Side-chain swaps in a minibinder for a tail fiber assembly protein

The target is a tail fiber assembly protein from Siccibacter turicensis.

Target sequence: MEKYLYSALSDNFYLTTEKARYIANGAWPSDGIEVSEAAFVEFTQAAPAGKIRGADKKGRPAWMDAPSLTLDEMVALDELKKQRMKSYANAYINEQQWAARLSLGRITEAEKNHFNQWLDYLDALEAIDVSDAPDILWPTPPVEQAS

Starting binder: MDDDEIAAFLREGISTFTADQLLELAEKIRESGSPALGRAVDEILEEAVESGEISLARYVSLVRNFTVAFAPD

The predicted pose of the binder on its target:
Amino acid sequence: MEKYLYSALSDNFYLTTEKARYIANGAWPSDGIEVSEAAFVEFTQAAPAGKIRGADKKGRPAWMDAPSLTLDEMVALDELKKQRMKSYANAYINEQQWAARLSLGRITEAEKNHFNQWLDYLDALEAIDVSDAPDILWPTPPVEQAS
Amino acid sequence: MDDDEIAAFLREGISTFTADQLLELAEKIRESGSPALGRAVDEILEEAVESGEISLARYVSLVRNFTVAFAPD
């Protein structure tokens, strides 16, 4: 009896006996196909030299030549990176409560300086043109240790 | 498991882990809550897709799984 699914959309394997756990974590694939135990064992090992695992046209796992990323794919990856860095910075700023502290007159001069550094970092991120991939110079986030 | 061990484990298994193993790892990353670990995870994923160690599809899926572990909803 087959107990393994492969998802071409995520390029990953799922154990059918763990379906409830995957669903509970929002990770059950919409496109899973059943694969043999032999395929599962083969394609969860390290790839042969010069190969990468990927999905064939029927959505099954296969060893393929590792593709070069296209320019459009590089731009998409850089856009994801930009958005992750912005999300981190906004979460850090919110965790420090600097906007609220400023509004209530509770911000110290040191805190105000840190807030400005993080806002400058966000401005630098926003100014990045991801179409300049792969030659983007990513700004360095400010030091996090002060509160 | 400390943050360095989590990162090393991810590097070792990034191309071979099943979804079950990745869920386990995501739970450990979430329990850590360390911003430094989050950045290390991002770097590992970026290096893997850029080097061709993992597919773009797998990279996008992993980013979603691990970003949710650190990002607010």

Every structure and every effect on binding described here comes from computation, not experiment.

What happens with L56->D / V63->D? In the starting binder, our incumbent, L56 rests against the target's E73 and L77, while V63 grazes its R84. Predicted binding is far weaker, and no reliable complex emerges. A carboxylate at 56 would lose hydrophobic packing and face the acidic E73, though either swap could be responsible.

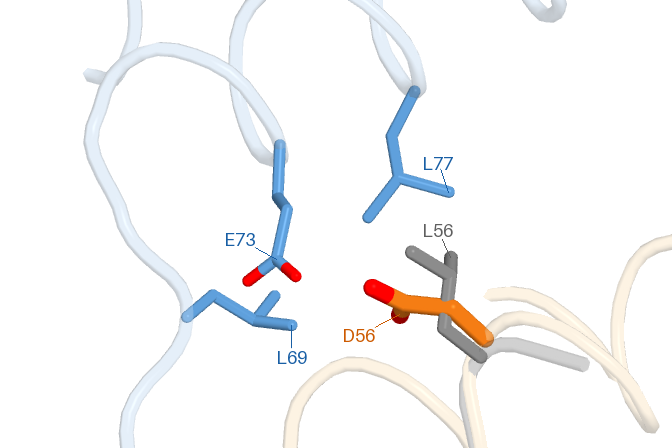
L56->D on the incumbent's pose near target L69, E73 and L77, with the old side chain gray, the new one orange and target residues blue. Only one of the repeated predictions is pictured each time, with dashes for its possible hydrogen bonds; a bond that most other predictions lack is treated as absent in the text.

How does L22->Q fare, where the binder's leucine only brushes target N12? Predicted binding is about the same. The glutamine hydrogen-bonds to N12 and contacts appear elsewhere, but the new bond may only repay the cost of taking polar groups out of water.

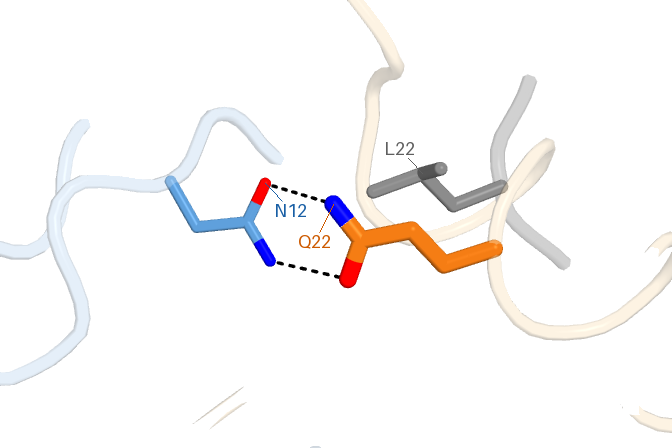
L22->Q beside target N12.

What about T18->P / R39->N? The binder's T18 lies against target F40, and its R39 forms a salt bridge with target E144. This variant has far weaker predicted binding and no dependable placement. Proline may distort the loop leading into helix 2, and asparagine cannot keep the salt bridge; this pair alone cannot separate the effects.

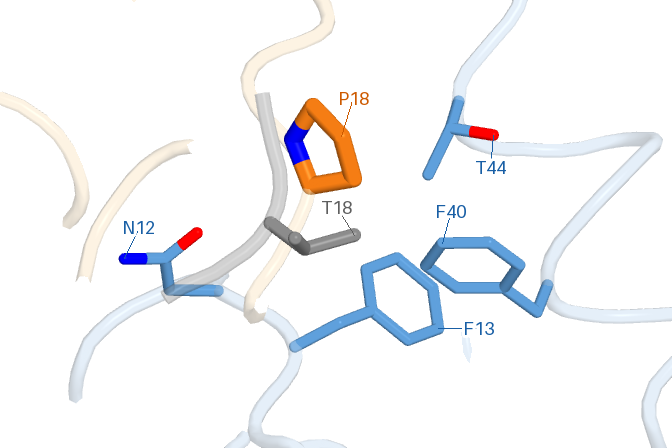
T18->P with target N12, F13, F40 and T44.

And R39->E / Y59->R? Besides reversing the charge facing target E144, this replaces a tyrosine that packs against target L77 and hydrogen-bonds to R84. Binding is predicted to be much weaker, with the docking uncertain. Each swap could bring like charges together: binder E39 with target E144, and binder R59 with target R84.

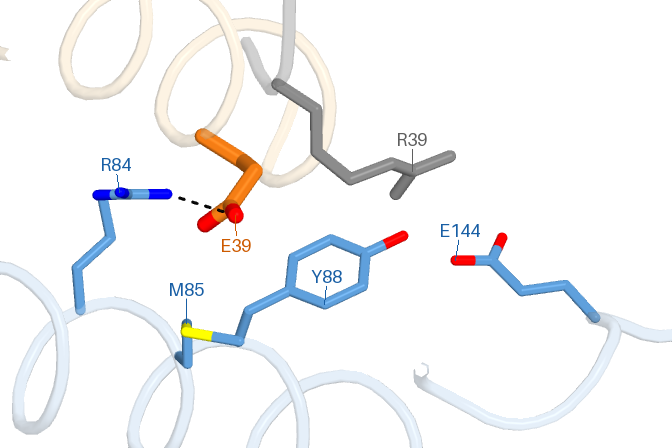
R39->E with target R84, M85, Y88 and E144.

What follows from E53->S / V63->P, whose original residues lightly touch target I52 and R84, respectively? Predicted binding is far weaker, and the model finds no convincing arrangement. Such faint contacts explain little, but proline lacks a backbone NH and may disrupt the binder's helix 4.

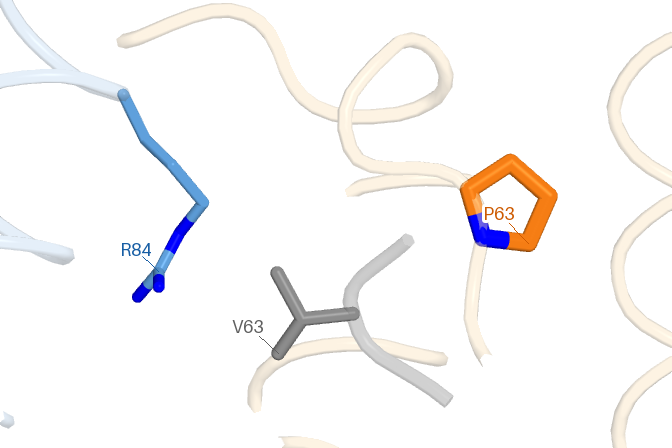
V63->P on the incumbent's pose, beside target R84.

How about E24->Q / R58->N? Binder E24 makes a salt bridge with target R21. Binder R58 leans on target D11 and hydrogen-bonds to its backbone and to N12, despite the positive R53 nearby. The prediction is much weaker binding, without a trustworthy complex. Glutamine removes a charge, and asparagine is probably too short to replace arginine's bonds; either loss could matter.

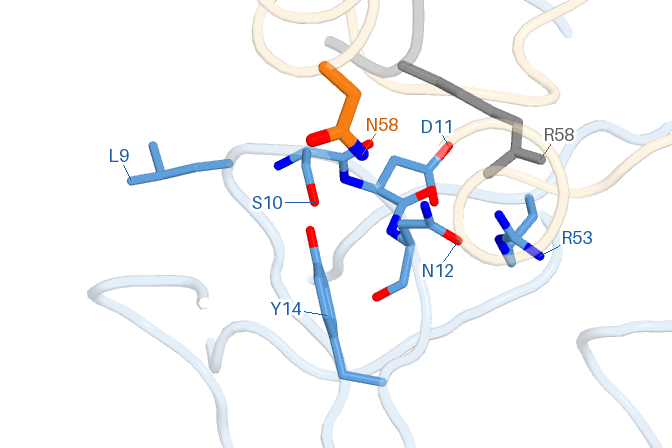
R58->N on the incumbent's pose, with target L9, S10, D11, N12, Y14 and R53.

What does S55->I do alone, at a binder serine that hydrogen-bonds to target D11? Predicted binding becomes far weaker, and the binder has no reliable position. Isoleucine cannot donate that bond and adds nonpolar bulk beside a carboxylate, suggesting that this spot needs a small polar side chain.

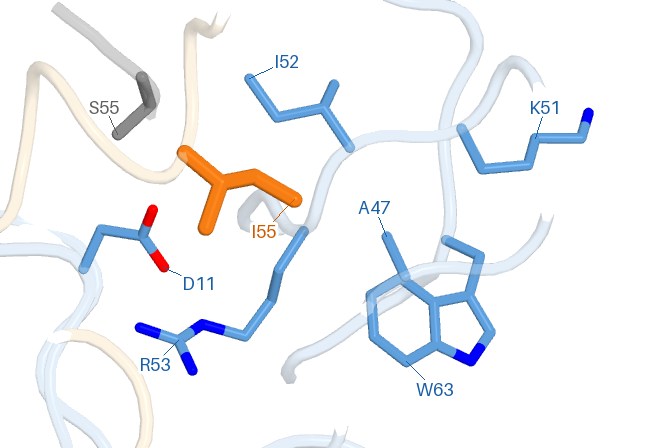
S55->I on the incumbent's pose, with target D11, A47, K51, I52, R53 and W63.

Where does E24->Y / L56->W lead? Rings replace the binder's salt bridge to target R21 and its leucine against target E73 and L77. Far weaker binding is predicted, with no credible docking. Tyrosine gives up the charge and tryptophan may crowd the target helix, but neither swap is tested separately.

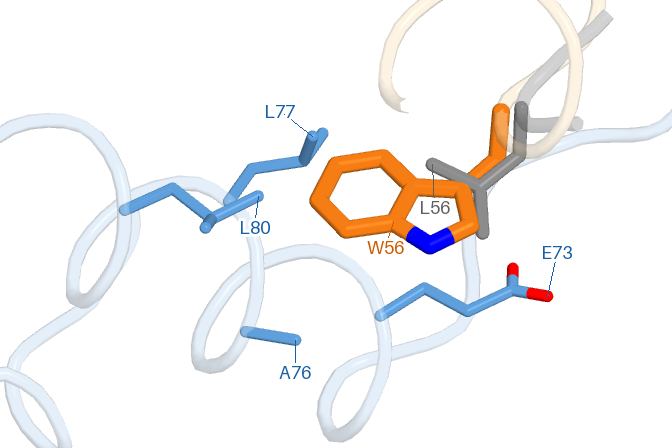
L56->W on the incumbent's pose, with target E73, A76, L77 and L80.

What comes of D42->T, where the binder's aspartate both packs against target R84 and pairs with its charge? Predicted binding is essentially unchanged. Threonine keeps the packing and loses the salt bridge, which seems dispensable, perhaps because binder E46 also pairs with R84 in the incumbent.

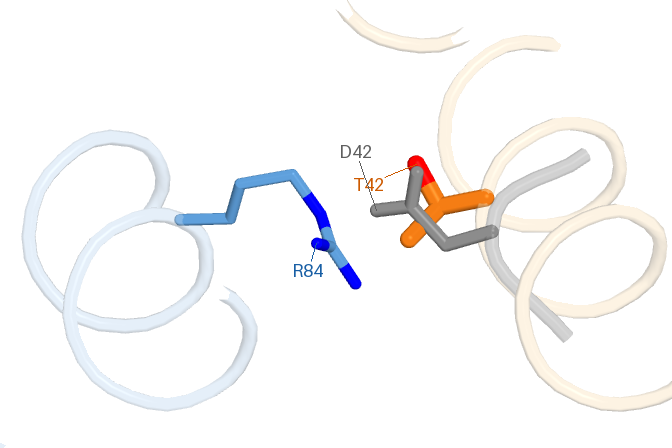
D42->T beside target R84.

How does F17->A turn out, at a binder loop residue that just skims target N12? Predicted binding holds level. Alanine skims N12 too, so the ring apparently contributes little to the interface.

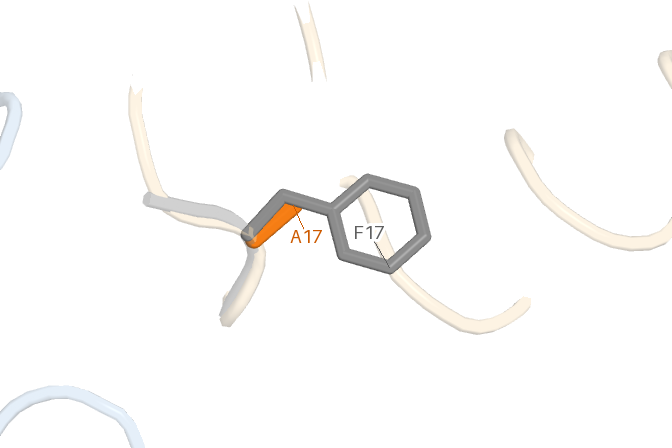
F17->A, with no target residue close enough to draw.

And F17->N, putting a polar group at that same light contact with target N12? Again, predicted binding hardly moves. The faint touch remains. Binder S15 gains a backbone hydrogen bond to target R53, while binder D20 loses both its salt bridge to target R21 and its proximity to the like-charged E18. These shifts may cancel.

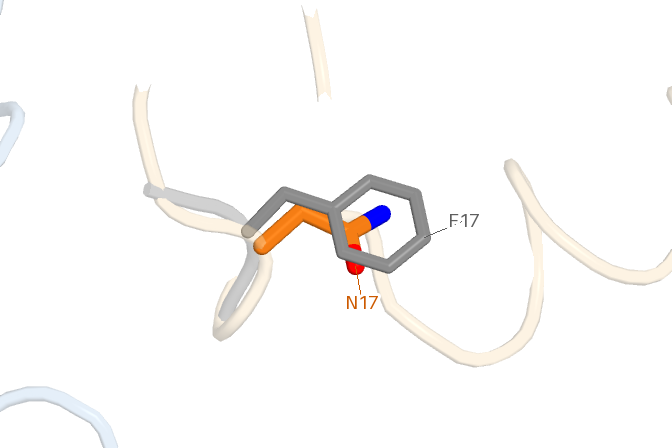
F17->N, with no target residue near enough to show.

What is the effect of E24->D / D73->N? Binder E24 pairs with target R21, whereas the binder's terminal D73 has no lasting target contact. Predicted binding is stronger, and this variant becomes the incumbent. D24 keeps the salt bridge, binder D20 gains a backbone hydrogen bond to R21, and N73 still makes no steady contact. The shorter acid may seat helix 2 more closely, although removing the charge at 73 could also contribute.

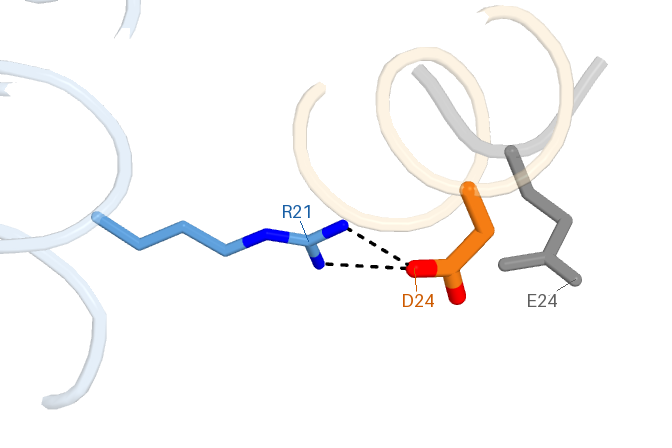
E24->D beside target R21.

What does R39->N do by itself? In the current incumbent, binder R39 packs against target Y88 and hydrogen-bonds to it. The result is stronger predicted binding, so the swap is carried forward. N39 stays against Y88 and hydrogen-bonds to target R84, where a neutral amide plausibly fits better than another positive charge. The gain comes even though binder E46 loses its salt bridge to target K81, Y59 loses its bond to R84, and E50 nears the target's acidic D78. This casts suspicion on T18->P in the earlier pairing, though the background differs.

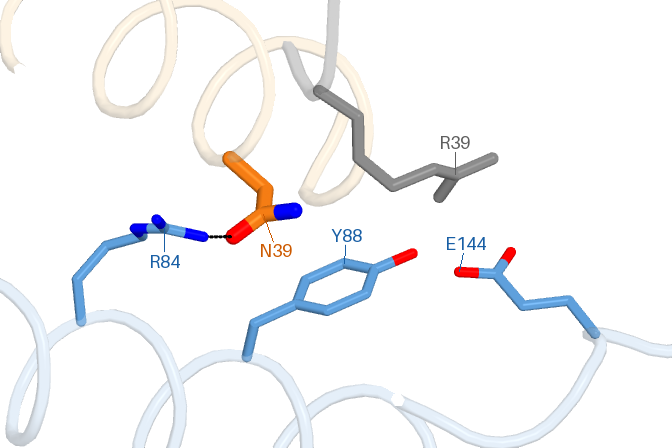
R39->N with target R84, Y88 and E144.

What about L23->Y / S55->V? Binder L23 nestles against target R21, Y22 and N25, and S55 hydrogen-bonds to target D11. Predicted binding is far weaker, leaving no well-defined complex. Valine, like isoleucine before it, removes the hydroxyl at 55, which may be explanation enough. The tyrosine's own effect remains unknown.

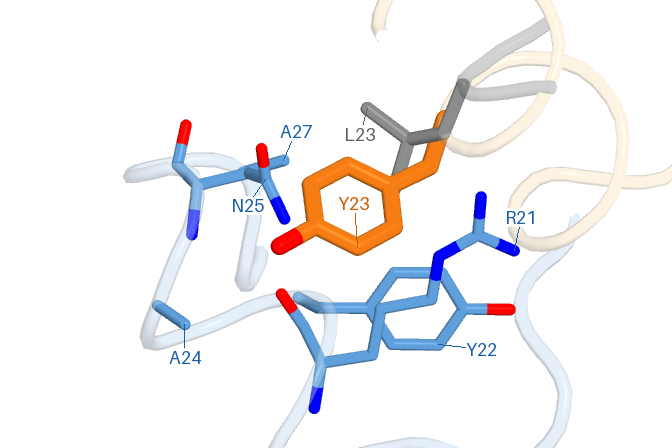
L23->Y on the incumbent's pose, with target R21, Y22, A24, N25 and A27.

How does D42->G / S61->N compare? Binder D42 now simply packs against target R84, and S61 against target S10. Binding is predicted to be stronger, making this the incumbent. G42 scarcely reaches R84 and N61 still lies against S10, while binder E43 gains a salt bridge to R84 and P35 settles against target A91. Losing the side chain at 42 may let helix 3 shift, but neither swap can be credited alone.

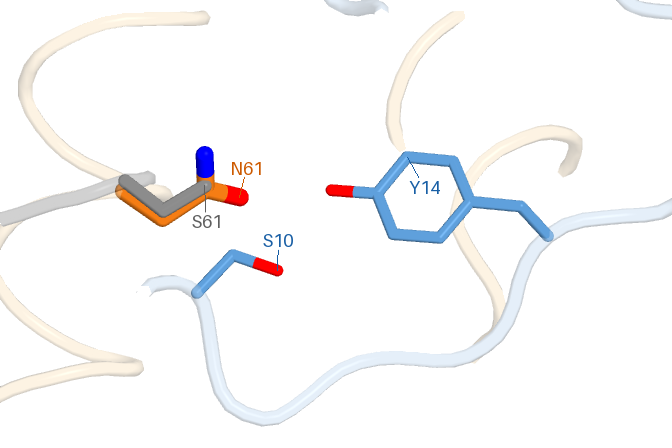
S61->N with target S10 and Y14.

What happens with F17->L / T18->A, where binder F17 grazes target N12 and T18 rests on F40? Predicted binding is about the same, so the incumbent stays. L17 still grazes N12, and A18 packs against both target F13 and F40. Binder S15, A19 and D20 gain backbone hydrogen bonds, without evident benefit. Threonine's hydroxyl seems unnecessary at this aromatic patch.

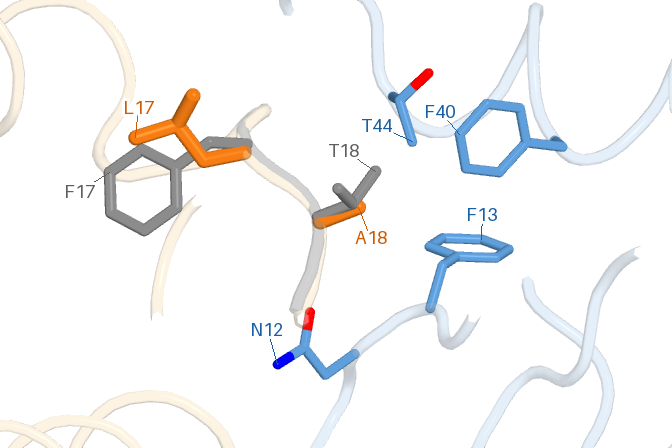
F17->L / T18->A with target N12, F13, F40 and T44.

The best design overall carries E24->D / R39->N / D42->G / S61->N / D73->N. Its predicted binding is far stronger than the starting binder's, and its interface is modelled with confidence.

Final binder: MDDDEIAAFLREGISTFTADQLLDLAEKIRESGSPALGNAVGEILEEAVESGEISLARYVNLVRNFTVAFAPN

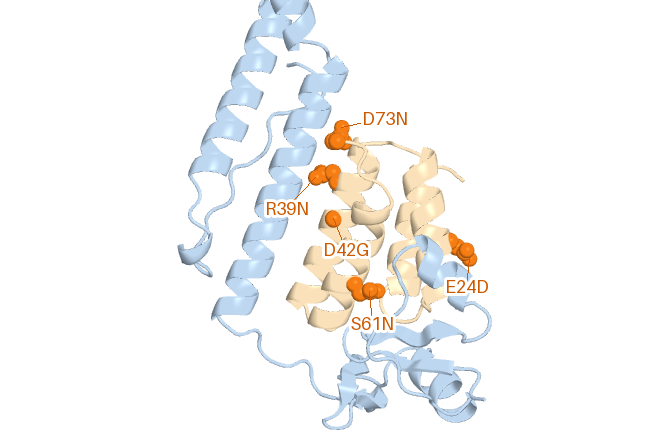
The final complex, with the target pale blue, the binder pale orange and side chains that differ from the start as orange spheres.

The predictions favor a binder that keeps several patches engaged. At target D11 and N12, they favor the small hydrogen-bond donor S55 and, less certainly, the long R58. Around target R21 and Y22, the modelled interface uses acids at binder 20 and 24, leucine at 23, and A19, which also pairs its backbone with target F13. Threonine or alanine serves at binder 18 against target F40, while 17 tolerates varied side chains.

Along the target's long helix, binder V49, L56 and Y59 supply hydrophobic packing against L77. Target R84 is met by the neutral N39 and the acidic E43 and E46, with no acid needed at 42.

The clearest thing to avoid is a branched hydrophobic residue at binder 55. Prolines at 18 or 63, aspartate or tryptophan at 56, aspartate at 63, arginine at 59, glutamate at 39, asparagine at 58, tyrosine at 23 and loss of the acid at 24 all accompany far weaker predicted binding, but only in paired swaps, so those warnings are less certain.